# Mutating an antibody Fv against a Pedobacter DUF3630 protein

The target is a DUF3630 family protein from Pedobacter: MAIYFKNEIPVVTIIHQIEKFLGESGFKSVLDYKEITLYVYDTADKAVLSIRFWLEGVEYKKLYADTAPEIDKLYNDIEHIILEY

The starting Fv, numbered sequentially along each chain: VH: EVQLQQSGAELVRAGSSVKMSCKASGYTSPFDVMNWVKQRPGQGLEWIGYIVLGIGRTKYNEKFKGKTTLTVDKSSSTAYMQLRSLTSEDSAVYFCARDSSDTNSYAMAYWGQGTTLTVSS VL: DISMTQGTSSLSARLGDRVTISCRASQDIDFFLNWYQQKPDGTVSLLIYYTDNLHSGVPSRFSGSGSGTDYSLTISTLEQEDIATYFCQQTYTDSTTFGGGTKLEIK

Structure prediction before any mutation:
Amino acid sequence: MAIYFKNEIPVVTIIHQIEKFLGESGFKSVLDYKEITLYVYDTADKAVLSIRFWLEGVEYKKLYADTAPEIDKLYNDIEHIILEY
Amino acid sequence: EVQLQQSGAELVRAGSSVKMSCKASGYTSPFDVMNWVKQRPGQGLEWIGYIVLGIGRTKYNEKFKGKTTLTVDKSSSTAYMQLRSLTSEDSAVYFCARDSSDTNSYAMAYWGQGTTLTVSS
Amino acid sequence: DISMTQGTSSLSARLGDRVTISCRASQDIDFFLNWYQQKPDGTVSLLIYYTDNLHSGVPSRFSGSGSGTDYSLTISTLEQEDIATYFCQQTYTDSTTFGGGTKLEIK
């Protein structure tokens, strides 16, 4: 999925908002600095989502087609956060 | 390999406008931006703005709003910068510089050779 | 806007010296700091992105470090081809700014 941002908000602010949301939701995440990509892990330490940040938009995807309902909800929640920007 | 070819040097009169080009090769992402950077003789680098190559959306340094218009022709992979109402303060080298999906989209990974603009009275 | 200060505008060193160039941001920029080299012929190239990642083809004698407001570029063993002006850049905001540059000369 790919979304262009609607507003001129610093991308670092969006990254921090998503990281905060993930932590509050009990999900572990790791930022890869080479491509500014946030990897989200399930409780079994399996990477389940990736969120790649660009200056003017974001690409995000499930890393597996058959994901648990809580991961599907998390994916939709992240999308709603991104759409605010 | 990404390469940026800028148009040749310009000698123009004060009060006129100029439009310079930057042709990109090796396009890799719809989110790629083309930055433009000003450097006056003996001075540092000053960011003018960028244009999103995929959709033509622009972001300007506030200092250059009203002076500068950025456009892109997607079919030829060519970005353009127009400067209007030229004064001697606009005499500078102008660079285009592009990010890369293979590194970090926040870094200007590839730079053109620069276009020298000389504004005469 | 975030101002970027390179405290030394000109620096002379000998071949083989360890050289450190400093850059200070007016606020915390959370590692969103890049370094660029401009050769005497005017050619500009990316050296380091996101504080300490070497761009492809950049010699390993270059390194970056720092956090918060204070960042540095280090050349471990200065070579003749390193004669250039070095610029830092913050990308913490979408209104990016450069430092004033540090001109490096060899004695």

All structures and outcomes here are computed predictions, untested by experiment.

Mutant 1. Heavy R57V replaces an arginine in CDR-H2. The starting design has no reliable placement on the target, so the arginine's contacts are unknown. The mutation is computed to be unfavorable. The mutant cannot be placed reliably either, leaving no structural explanation.

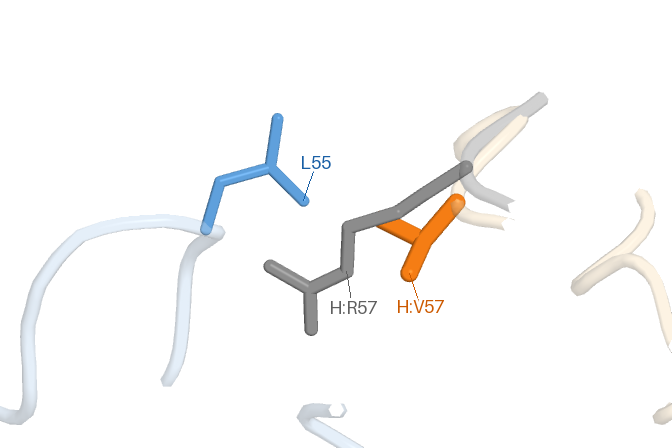
Heavy R57V near target L55, with the old binder overlaid on the new pose, the old side chain in gray, the new one in orange and the target in blue. These views use one predicted model apiece and draw its polar contacts as dashes; the text counts only contacts that most of the models share.

Mutant 2. Heavy F31V, V52I and Y106L alter all three heavy CDRs of the starting design, at positions with no assigned contacts. By the model, this mutant is less likely to bind. Its pose remains uncertain, and the effects of the three mutations cannot be separated.

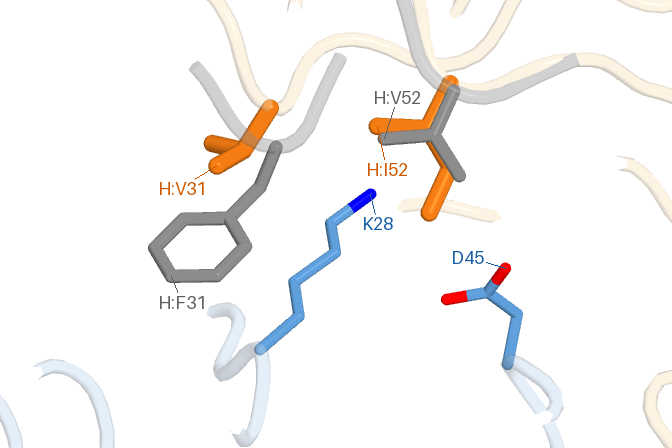
Heavy F31V and V52I near target K28 and D45, with the old binder overlaid on the new pose.

Mutant 3. Heavy P30Q replaces a CDR-H1 proline whose partners are likewise unknown. The calculation strongly favors it, and it becomes the running best. The Fv now has a well-defined pose, with heavy Q30 lying against target Y4 and making a backbone hydrogen bond to it. Proline restricts the backbone and lacks an amide hydrogen, so removing it may let the loop fit this target strand.

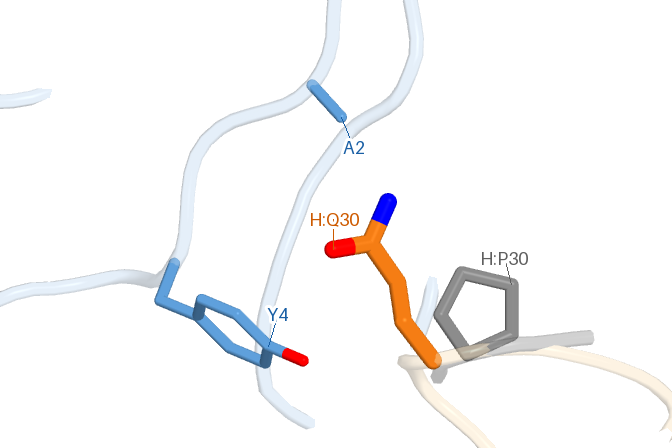
Heavy P30Q with target A2 and Y4.

Mutant 4. Heavy S105D puts a charge in CDR-H3, where the serine has no consistent contact with the target. The result is computed to be highly unfavorable, and the pose becomes uncertain. The cost of stripping water from a carboxylate near hydrophobic target residues may be too great with the loop as it now sits.

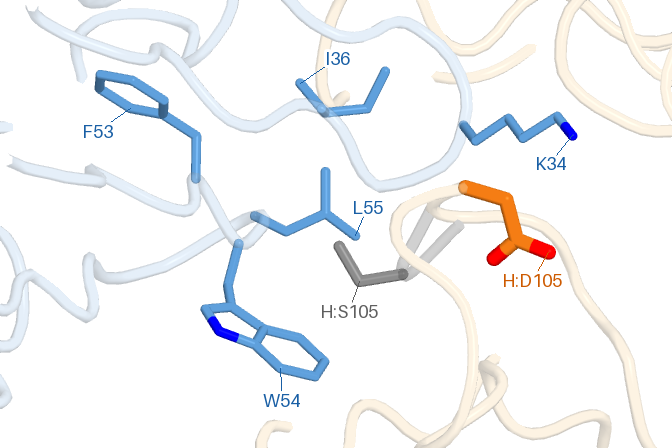
Heavy S105D overlaid on the earlier pose, near target I36, F53, W54 and L55.

Mutant 5. Heavy F31Y adds a hydroxyl to a ring that rests against target A2, I3, Y4, W54, G57 and E59. The model rates this mutant much less likely to bind and no longer places it reliably. The ring probably occupies a snug site with little room for an added polar group.

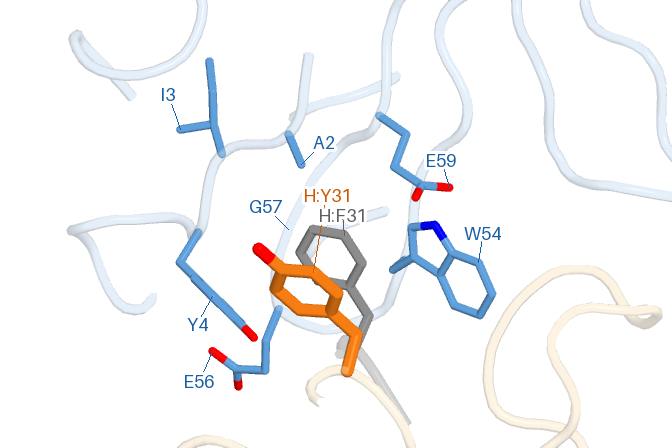
Heavy F31Y overlaid on the earlier pose, among target A2, Y4, W54, G57 and E59.

Mutant 6. Heavy V33W, V52R and S101M enlarge three small residues. Heavy V33 touches target L55, heavy V52 touches target E56, and heavy S101 meets target W54 while making a backbone hydrogen bond to target R52. The combination is strongly disfavored by the calculation. No dependable pose remains, which suggests crowding, though no single mutation can be blamed.

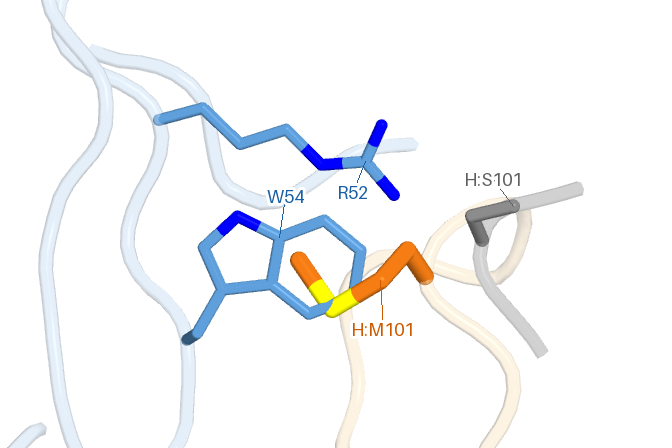
Heavy S101M overlaid on the earlier pose, beside target R52 and W54.

Mutant 7. Heavy Y106F removes the hydroxyl from a CDR-H3 tyrosine that contacts target V11, I36, F53, W54 and L55 and hydrogen-bonds to the F53 backbone. This mutation is computed to be favorable and joins heavy P30Q in the running best. The phenylalanine keeps all those partners except F53, while heavy F31 loses touch with target E59. A plain ring may suit this hydrophobic patch well enough to outweigh the lost hydrogen bond.

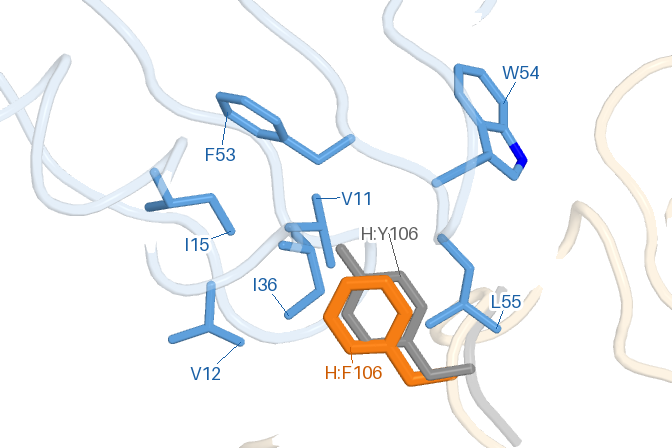
Heavy Y106F with target V11, I36, F53, W54 and L55.

Mutant 8. Light Y92W enlarges a CDR-L3 ring lying against V12 and H16 on a target helix. The calculation disfavors the change. Tryptophan reaches the same residues, so the contacts do not explain the difference.

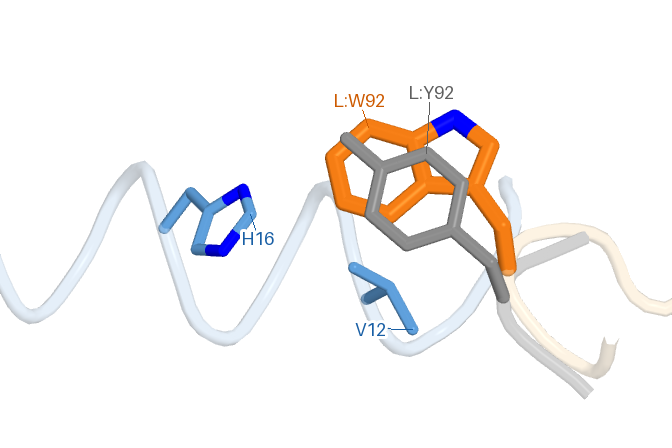
Light Y92W with target V12 and H16.

Mutant 9. Heavy S105W and F106Y come with light T91M. Heavy S105 has no stable partner, heavy F106 sits against target V11, I36, W54 and L55, and light T91 grazes target V12. The mutant is less likely to bind, by the model. Heavy W105 takes over the hydrophobic patch and hydrogen-bonds to the target F53 backbone, leaving heavy Y106 only target I36. Light M91 brushes target L55, and the backbone hydrogen bond between heavy N104 and target K34 disappears. The neighboring rings seem to compete for one site.

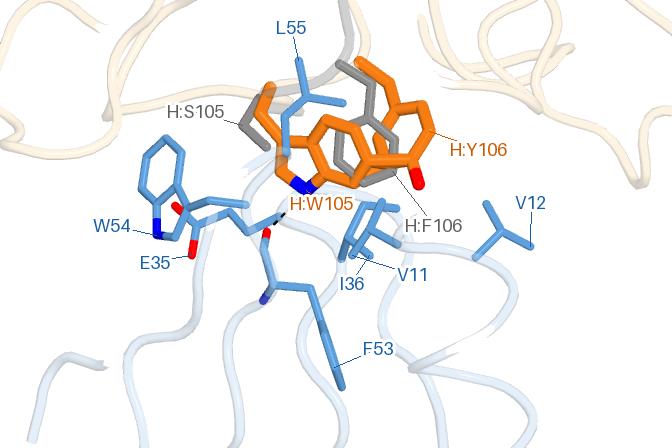
Heavy S105W and F106Y with target V11, I36, F53, W54 and L55.

Mutant 10. Heavy T103Q and F106V are combined with light T91F. Heavy F106 covers the hydrophobic patch, whereas heavy T103 and light T91 only skim target K34 and V12, respectively. The set is computed to be very unfavorable. Heavy V106 retains target I36 and L55 but misses V11 and W54, and the other new side chains remain marginal. An underfilled patch is a plausible cause, apparently not offset by a new salt bridge from heavy K59 to target E56.

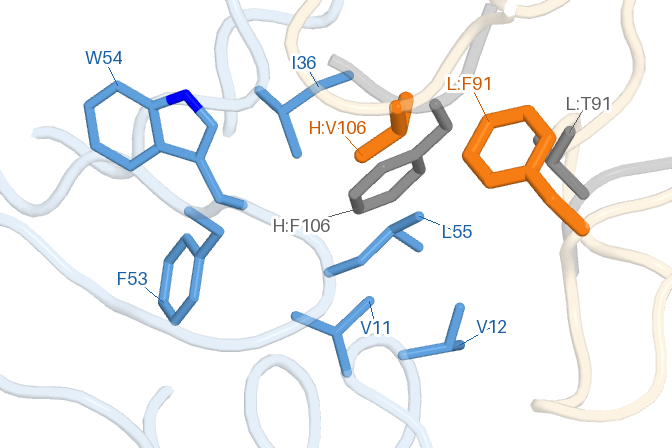
Heavy F106V and light T91F with target V11, V12, I36, W54 and L55.

Mutant 11. Light Y92K exchanges the ring on target V12 and H16 for a flexible, charged chain. By the model, binding becomes less likely. The lysine keeps V12 but loses H16, and heavy N104 loses its backbone bond to target K34. Tyrosine may match this helix surface in shape better than either lysine or tryptophan.

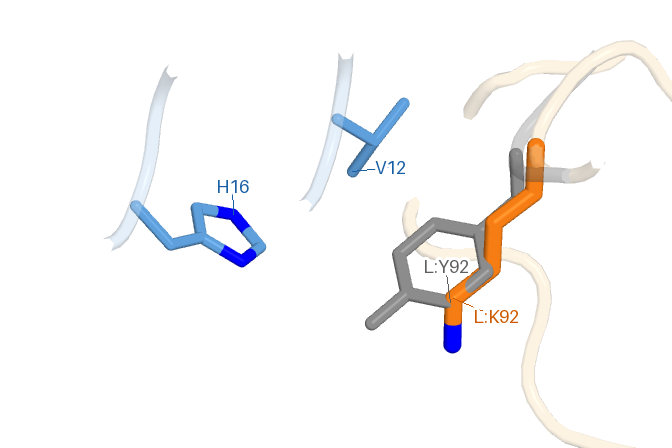
Light Y92K with target V12 and H16.

Mutant 12. Heavy F31Y and R57Q accompany light T91A. Heavy F31 nestles among target A2, I3, Y4, W54 and G57, heavy R57 forms a salt bridge with target E56 and a hydrogen bond to the target F5 backbone, and light T91 just reaches target V12. The calculation strongly disfavors this mutant, which has no settled pose. Heavy F31Y was similarly disruptive alone and may suffice to explain the result.

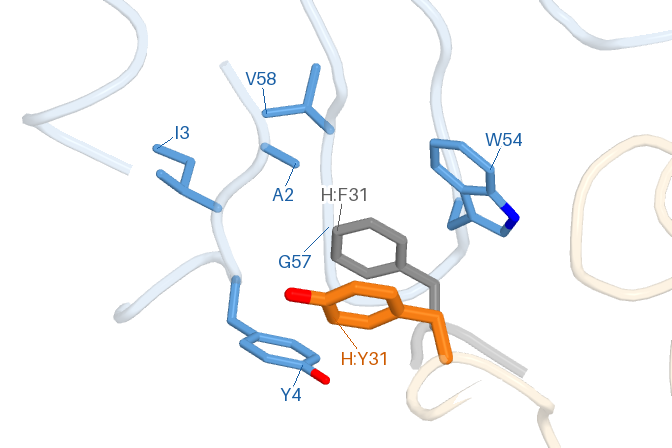
Heavy F31Y overlaid on the earlier pose, among target A2, I3, Y4, W54 and G57.

Mutant 13. The mutations are heavy Q30T, Y50H and I55L. Heavy Q30 and I55 both touch target Y4, while heavy Y50 lies against target L55 and E56 and hydrogen-bonds to the latter. Together they make binding much less likely, according to the model. Heavy T30 and heavy L55 preserve the Y4 contacts, but heavy H50 keeps only its hydrogen bond, and heavy V33 leaves target L55. Thinner coverage of that target loop may contribute, although no mutation is isolated.

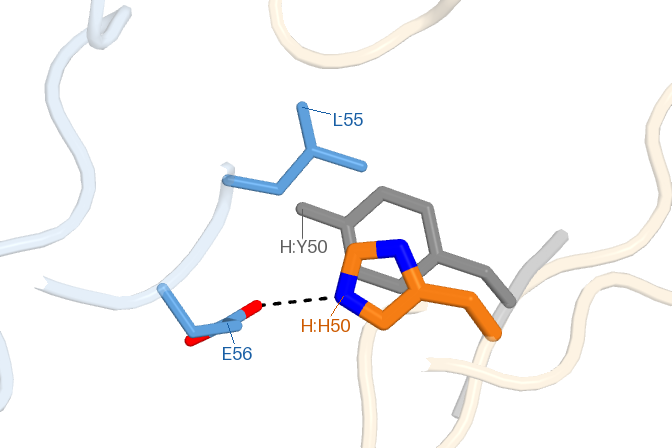
Heavy Y50H with target L55 and E56.

Mutant 14. Light T91E introduces an acid where threonine makes glancing contact with target V12. It is computed to be unfavorable. The glutamate also hardly reaches V12. Elsewhere, heavy K59 gains contact with target E8 and a salt bridge with target E56, while heavy N104 loses its backbone bond to target K34. A charge with no target partner may be costly here.

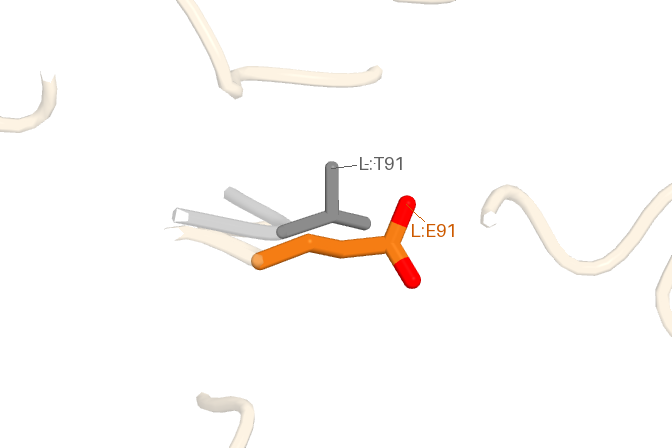
Light T91E, with no target residue near enough to be drawn.

Mutant 15. Heavy G54S and I55N are paired with light Y50V. Heavy G54 grazes target Y4, heavy I55 rests on it, and light Y50 contacts target Y33 and I36. The calculation favors this mutant, and all three mutations enter the running best. Heavy S54 stays marginal, but heavy N55 adds a hydrogen bond to target Y4, heavy R57 now leans on that ring, and heavy F31 gains target E56 and E59. Light V50 keeps only target Y33. A closer fit around target Y4 may explain the gain. The heavy V33 contact with target L55 and the backbone bond from heavy N104 to target K34 both vanish, so neither seems essential.

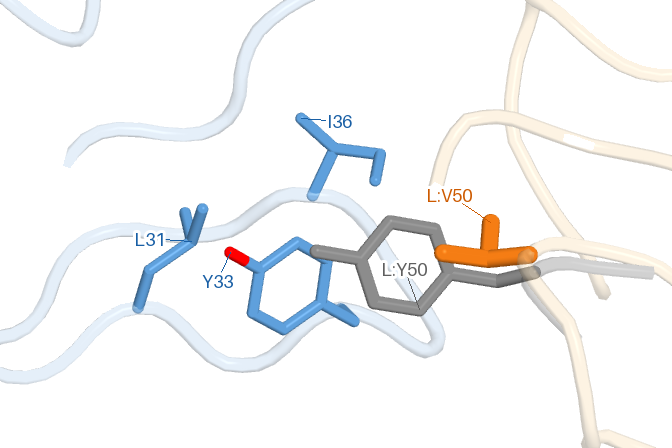
Light Y50V with target L31, Y33 and I36.

Mutant 16. Heavy S29H and S105D come with light D94R. Heavy S29 skims target W54, heavy S105 now touches W54 and hydrogen-bonds to the target L55 backbone, and light D94 lies on target P10. The model finds the mutant more likely to bind, making it the running best. Heavy H29 rests on target W54 and hydrogen-bonds to target E59. Heavy D105 keeps the serine's interactions and adds packing against target L55. Light R94 touches target E8, forms a salt bridge with target E56 and hydrogen-bonds to the backbones of target N7, I9 and L55. Arginine plausibly suits these acidic loops, but the credit cannot be divided. Heavy S105D, strongly disfavored alone in mutant 4, may now sit differently or be carried by its companions.

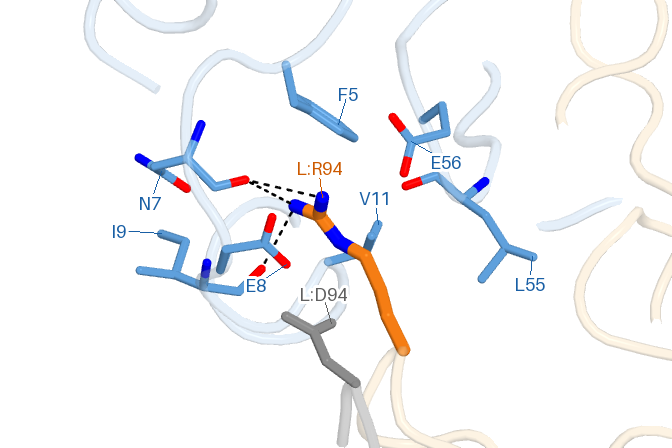
Light D94R with target N7, E8, I9, L55 and E56.

Mutant 17. Heavy D102A removes a CDR-H3 acid that only brushes target E35. The change is computed to be about neutral, and the running best keeps its aspartate. Alanine makes faint contact with target E35 and R52, suggesting that this side chain contributes little.

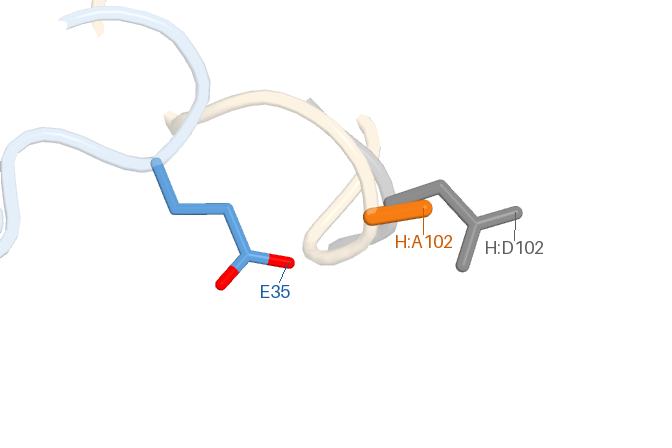
Heavy D102A with target E35.

Mutant 18. Heavy F31D is combined with light D30G and F32L. Heavy F31 contacts target A2, Y4, W54 and E56 through E59, light D30 hydrogen-bonds to target H16, and light F32 lies against target V12, Y33 and I36. This set is heavily disfavored by the calculation. Heavy D31 hydrogen-bonds to target Y4 and touches W54, but sits near the like charge of target E59. Light G30 loses target H16, light L32 keeps only target V12, and heavy H29 and Q30 lose hydrogen bonds. Repulsion and lost aromatic packing probably both contribute.

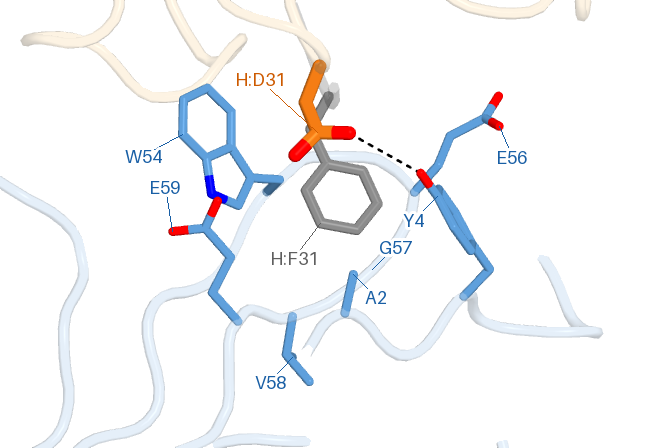
Heavy F31D with target A2, Y4, W54, E56 and E59.

The best design overall is mutant 16, which by the model is far more likely to bind than the start. It carries heavy S29H, P30Q, G54S, I55N, S105D and Y106F, with light Y50V and D94R.

Its sequence: VH: EVQLQQSGAELVRAGSSVKMSCKASGYTHQFDVMNWVKQRPGQGLEWIGYIVLSNGRTKYNEKFKGKTTLTVDKSSSTAYMQLRSLTSEDSAVYFCARDSSDTNDFAMAYWGQGTTLTVSS VL: DISMTQGTSSLSARLGDRVTISCRASQDIDFFLNWYQQKPDGTVSLLIYVTDNLHSGVPSRFSGSGSGTDYSLTISTLEQEDIATYFCQQTYTRSTTFGGGTKLEIK

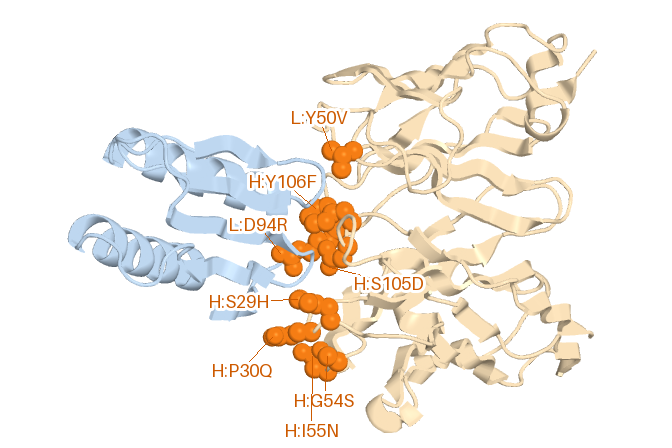
The final complex, with the target in pale blue, the binder in pale orange and side chains that differ from the start as orange spheres.

Against this target, the predictions favor plain aromatic rings at the center of the interface: heavy F31 among target A2, Y4 and W54, and heavy F106 on target V11, W54 and L55. They also favor glutamine over proline at heavy 30, the single change that first yields a defined pose. The best design retains heavy Y50 on target L55 and E56, light F32 on target V12, Y33 and I36, and light Y92 on target V12, though of these only light Y92 is tested alone.

Around that core, the favored designs use polar side chains. Heavy Q30 and N55 hydrogen-bond to target Y4, and heavy H29 to target E59. Positive charges meet the acidic loops, with heavy R57 and light R94 at target E56 and heavy K59 at target E8. Support for heavy H29, heavy N55 and light R94 comes only from combined mutations.

The predictions argue against tyrosine at heavy 31, tryptophan or lysine at light 92, and glutamate at light 91. Less directly, they discourage an acid at heavy 31, a small side chain at heavy 106, and added bulk at heavy 33, 52, 101 and 105. Aspartate at heavy 105 is favored only in the company of other changes.